The binder covered a surface of an EthD domain-containing protein from Sphingomonadales where a largely nonpolar stretch of helices adjoins several beta strands. All structures and binding outcomes described here were computed predictions, and none was measured.

Target sequence: MIKHFFLISKKPHVSAAEFRDYYETRHAPLIKRLLPMFAHYERHYLDRSQSRIDATQDDPGFDVITEIHFASQSDYDAFLARLSDPAVIAEIRADEANFLISEATRSLRIDSSS

Starting binder, 63 residues: DDDDDDDERFAEAVDFIAYFFSRFGGFLPSAKSREDFIRNVGRNYYGLNDDQVERLVDYFRRQ

Co-folded model of the target and the binder:
Amino acid sequence: MIKHFFLISKKPHVSAAEFRDYYETRHAPLIKRLLPMFAHYERHYLDRSQSRIDATQDDPGFDVITEIHFASQSDYDAFLARLSDPAVIAEIRADEANFLISEATRSLRIDSSS
Amino acid sequence: DDDDDDDERFAEAVDFIAYFFSRFGGFLPSAKSREDFIRNVGRNYYGLNDDQVERLVDYFRRQ
């Protein structure tokens, strides 16, 4: 199982509620259609109201952790092959421009313990 | 001879690859994997010839 997290930041004028609504109802369905090889695809939105973000702790600097898994190297390679198509990227890039800051995204390969 | 269209396609390839590396670069952690990606995109999606493809690789090496 190959695991990646994206740390993604909303655009400043987009509210947290608008960001979540757009991601769940527009962006995630688009991603599932364009990139169907995920074994797992989950968005983990920060709950700042229930988190300890106050004068003693800095804001983490992102709004969602998007988690993706690939069941095999073959599925991972198919994912990269789809992303090498500029038409696929153009659709993703255009949709991201509506709600998130693409350039602020951090991509992390995850090594899990269990 | 007809390199004006090739220069435009070269510039478009640069723009696409720069965007890809800024957004999805974490999926290509090695120099080899980045160069293989550059060659594949330049050749197969932007119609660049071998000399142009190697120029494209060199461009991103200097980043």

Initially, the binder's first helix reached from the target's H4 and F6 across L83 and I89 to R93 and E96, while its second lay over target residues S84 to P86. Each candidate carried mutations made in the template, the best design up to that point, and was compared with it.

## Candidate 1

N to S at position 40 left predicted binding about the same. In the binder's second helix, N40 had hydrogen-bonded to the target's S84, whereas serine made no lasting contact. That bond probably contributed little, and the template stayed unchanged.

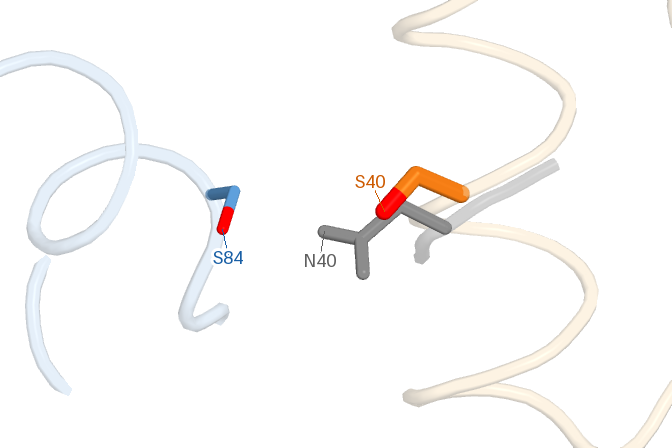
N to S at position 40 near target S84, with the old side chain gray, the new one orange and target residues blue. Each close-up shows one of several predicted models, with close polar atoms joined by dashes; only those that persist from model to model count as bonds in the text.

## Candidate 2

With Y to Q at position 19, R to M at 23 and Y to W at 46, the modelled interface deteriorated. The binder could no longer be placed reliably. The original residues had supplied a hydrogen bond and salt bridge to target E96, plus packing on I89, R93, T105 and P86, but no single mutation could be blamed.

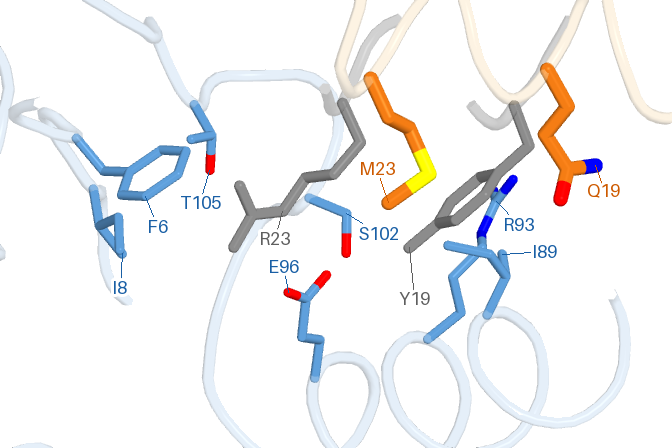
R to M at 23 and Y to Q at 19, with target I89, R93, E96 and T105.

## Candidate 3

Y to F at position 19 made no appreciable difference to the prediction. The ring still lay against the target's I89 and R93, and only the hydrogen bond to E96 disappeared. The hydroxyl thus seemed dispensable, though the template kept Y19.

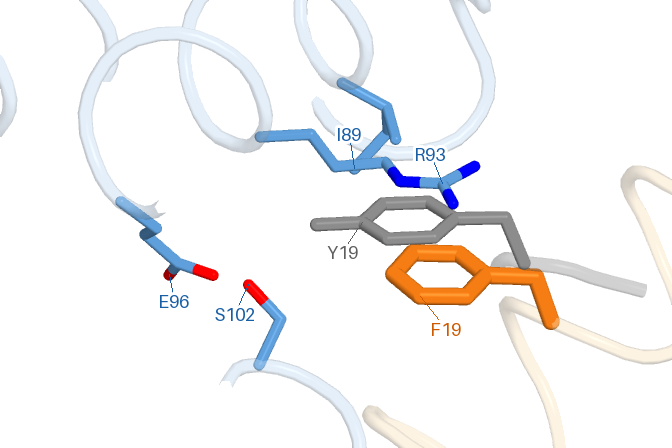
Y to F at 19 beside target I89, R93 and E96.

## Candidate 4

A candidate with F to D at position 20 was predicted to bind worse. F20 had packed against the target's L83, while aspartate only grazed L83 and I89. A short, charged side chain probably suited this greasy patch poorly, even with the binder's L28 and F37 picking up contacts.

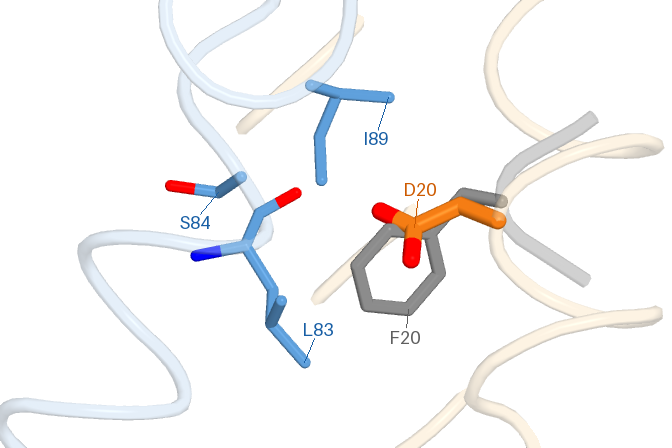
F to D at 20 near target L83 and I89.

## Candidate 5

The modelled interface deteriorated with Y to V at position 46. Tyrosine had rested on the target's P86, and with valine the binder had no dependable placement. Aromatic rings stack well against proline, and valine may have been too short to substitute.

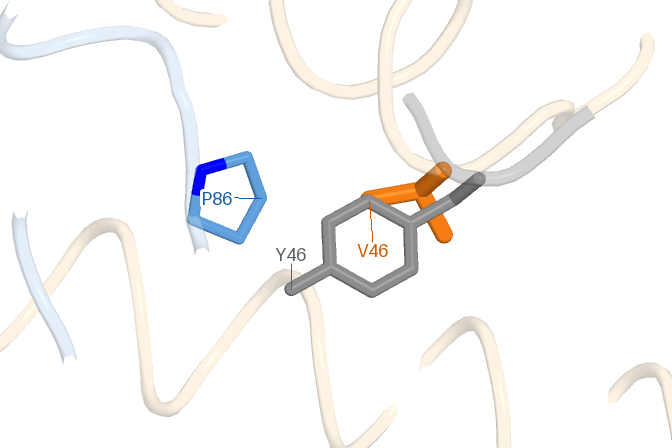
Y to V at 46 with target P86.

## Candidate 6

G to S at position 26 improved the modelled interface. Glycine had scarcely reached the target's strands. Serine hydrogen-bonded to target H4 and S107, added a backbone bond to S107 and packed along S107, L108 and R109. The binder's G25 also gained a backbone bond to S107, and F27 reached target F70. A small hydroxyl side chain apparently tied this part of the first helix to the sheet. This candidate became the template.

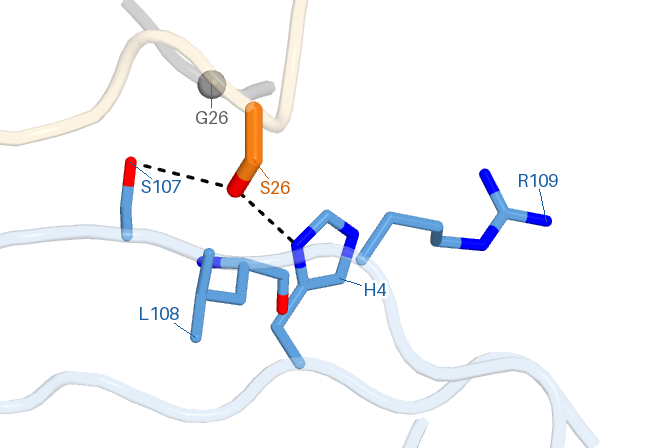
G to S at 26 with target H4, S107, L108 and R109.

## Candidate 7

Combining Y to Q at position 19, F to Q at 24 and N to L at 40 gave much worse predicted binding. No trustworthy pose emerged. N40 had hardly touched the target, but Y19 had covered its I89 and R93, and F24 its F6, L83 and I89. Replacing both rings with polar amides was a plausible cause, though the effects were not separated.

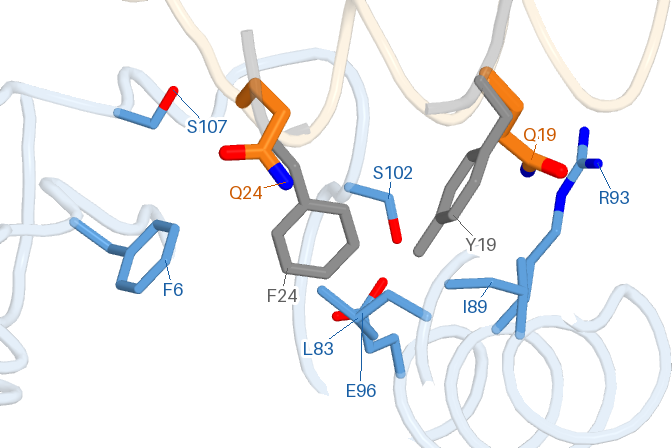
F to Q at 24 and Y to Q at 19, laid onto the earlier design's pose, with target F6, L83, I89 and R93.

## Candidate 8

Predicted binding held roughly level after R to Q at position 23, F to L at 24 and Y to F at 46. Q23 traded the salt bridge with target E96 for a backbone bond to S107. L24 kept only target F6 of its former partners, and F46 still packed on P86. Elsewhere, the binder's L28 gained packing while G25 and S26 each lost a contact. The set was tolerated but not carried forward.

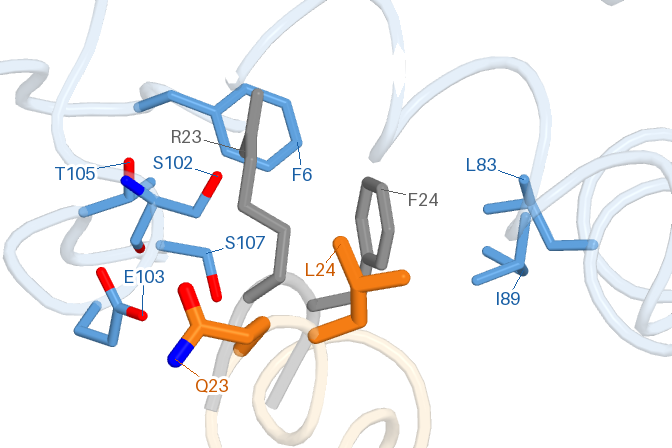
R to Q at 23 and F to L at 24, with target F6, L83, T105 and S107.

## Candidate 9

With F to Y at position 37, the design was predicted to bind worse. The ring still packed on the target's S84, and the new hydroxyl bonded to the backbone of L83. The contacts did not explain the decline.

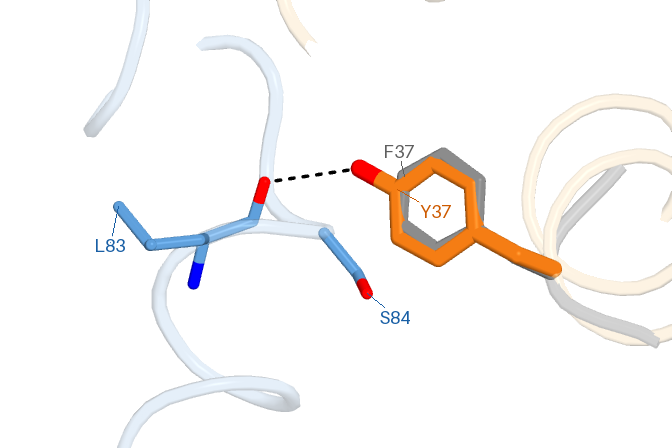
F to Y at 37 beside target L83 and S84.

## Candidate 10

F to H at position 16 produced a large improvement in the modelled interface. Histidine preserved the packing on target S84, P86 and I89 and added a hydrogen bond to the backbone of L83. Its flat, polar ring probably suited the end of this target helix, where backbone carbonyls tend to be available. Nearby, the binder's F24 shifted from target I89 to F79, and V41 replaced F37 against S84. This became the new template.

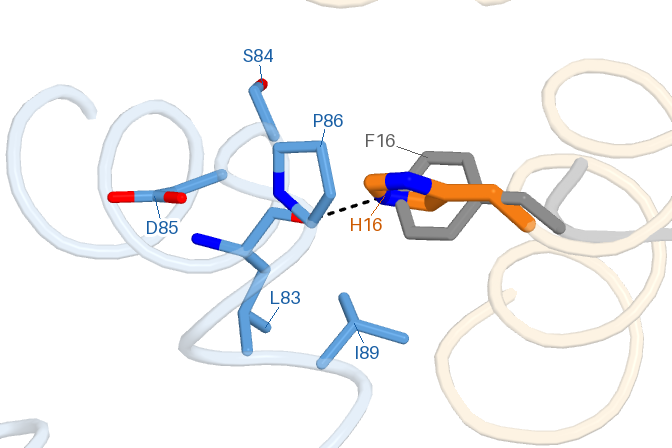
F to H at 16 with target L83, S84, P86 and I89.

## Candidate 11

Y to K at position 45 worsened predicted binding. Tyrosine had spanned the target's S84, D85 and P86. Lysine kept S84 and P86 but lost D85, forming no salt bridge despite their opposite charges. A broad ring seemed to cover this loop better than a flexible chain.

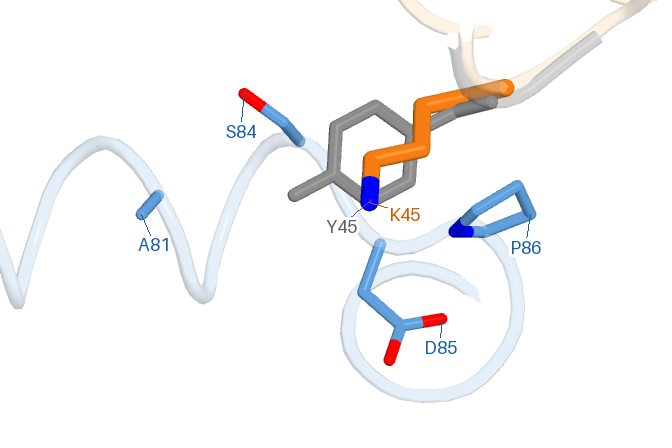
Y to K at 45 over target S84, D85 and P86.

## Candidate 12

The modelled interface deteriorated after N to H at position 40. Both residues merely brushed the target's S84, so the contacts offered no clear reason.

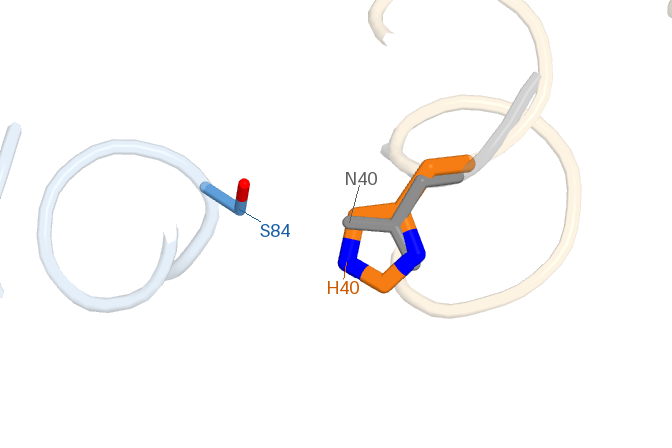
N to H at 40 near target S84.

## Candidate 13

H to M at position 16, F to T at 27 and Y to K at 45 together made the modelled interface deteriorate sharply. F27 had nestled among the target's H4, F6, I68, F70, Y76, F79 and L80, and threonine retained only the backbone bond to Y76. M16 lost target P86 and the bond to L83, while K45 held only P86. Emptying the pocket around F27 was probably costly, but that mutation was not tested alone.

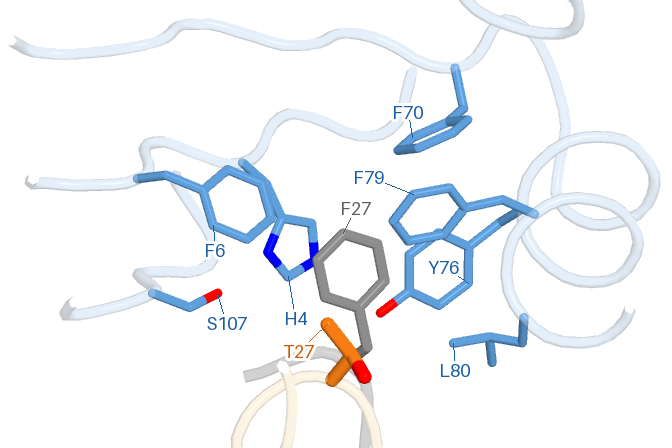
F to T at 27 among target H4, F6, F70, Y76, F79 and L80.

## Candidate 14

A candidate carrying D to S at position 15, F to V at 24 and Y to H at 46 was predicted to bind far worse. The salt bridge to target R93 became a hydrogen bond, V24 lost target F6 and L83 while gaining L80, and H46 hardly reached P86. The binder's G25 and S26 also lost hydrogen bonds to the strands. These losses presumably added up, despite new contacts from its Y19 and R23.

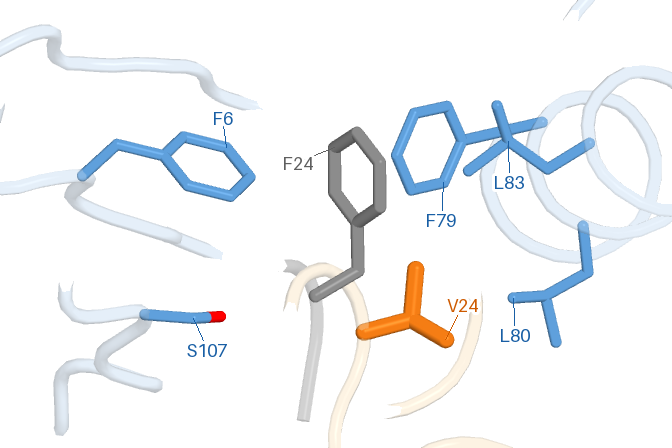
F to V at 24 with target F6, F79, L80 and L83.

## Candidate 15

The modelled interface improved with R to K at position 23, G to D at 25 and S to E at 33. Lysine kept the salt bridge to target E96 and the packing on T105, adding packing on E96 and a backbone bond to S107. D25 made the same backbone bond to target S107 as glycine, and neither residue at 33 held a contact. The visible gains were at 23, but credit could not be divided. All three entered the template.

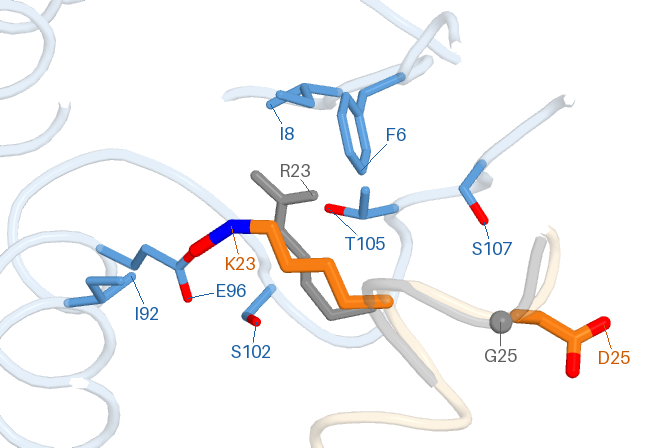
R to K at 23 and G to D at 25, with target E96, T105 and S107.

## Candidate 16

D to G at position 25, F to Y at 37 and Y to K at 45 led to worse predicted binding. G25 kept the backbone bond to target S107. Y37 packed on target L83 and S84 and bonded to the L83 backbone, where F37 had made only glancing contact, while K45 lost D85. The last two mutations had each been unfavorable alone, so the role of position 25 stayed unclear.

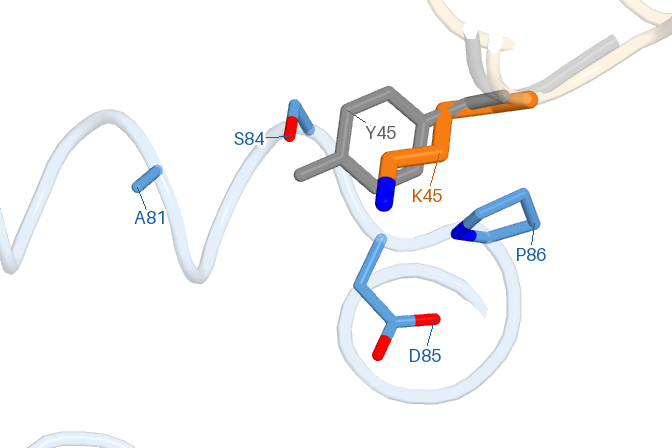
Y to K at 45 beside target S84, D85 and P86.

## Candidate 17

On its own, Y to K at position 45 was again predicted to bind worse. Lysine once more touched the target's S84 and P86 but missed D85, supporting the inference that this loop preferred a ring.

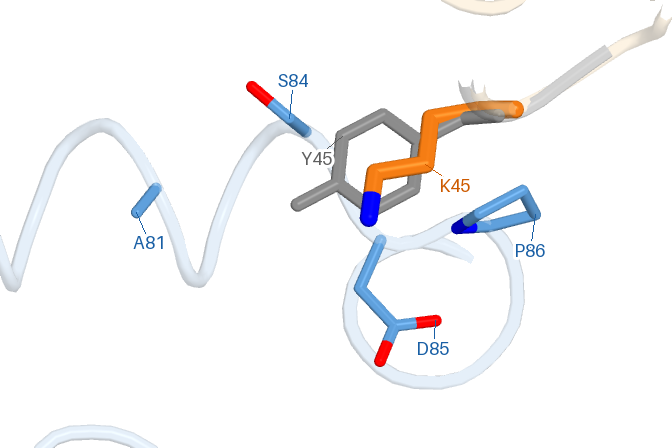
Y to K at 45 with target A81, S84, D85 and P86.

## The final design

Candidate 15 was the best overall, with a confidently modelled interface and far better predicted binding than the start. It carried F to H at position 16, R to K at 23, G to D at 25, G to S at 26 and S to E at 33.

Final sequence: DDDDDDDERFAEAVDHIAYFFSKFDSFLPSAKEREDFIRNVGRNYYGLNDDQVERLVDYFRRQ

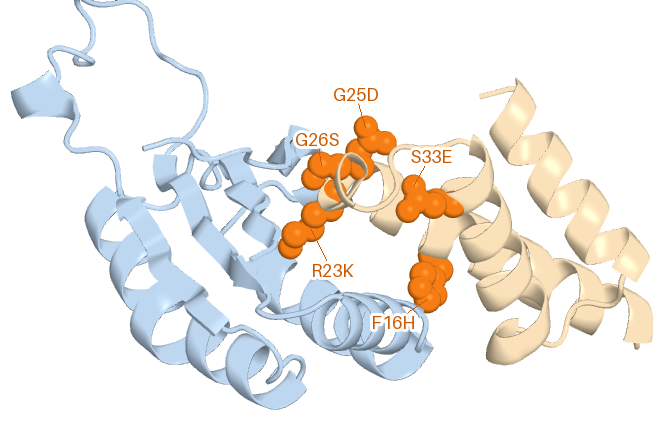
The whole final complex, with the target pale blue, the binder pale orange and side chains that differ from the start as orange spheres.

## What the predictions favored

The predictions favored an aromatic core on the binder's first helix: F20 against target L80 and L83, F24 against F6, F79 and L83, and F27 in the pocket between strands and helix. Around it they favored precisely placed polar groups, above all histidine at 16 for the target's L83 backbone and serine at 26 for its H4 and S107.

The best model also paired binder D15 with target R93 and binder K23 with target E96, though neither salt bridge was shown to be essential. Tyrosine or phenylalanine served at 19. On the second helix, rings at 45 and 46 were favored over the target's S84 to P86, with phenylalanine tolerated at 46 in one combination.

The predictions argued against aspartate at 20, tyrosine at 37, histidine at 40, lysine at 45 and valine at 46. Glutamine at 19, glutamine or valine at 24 and threonine at 27 were also suspect, although each appeared only alongside other mutations.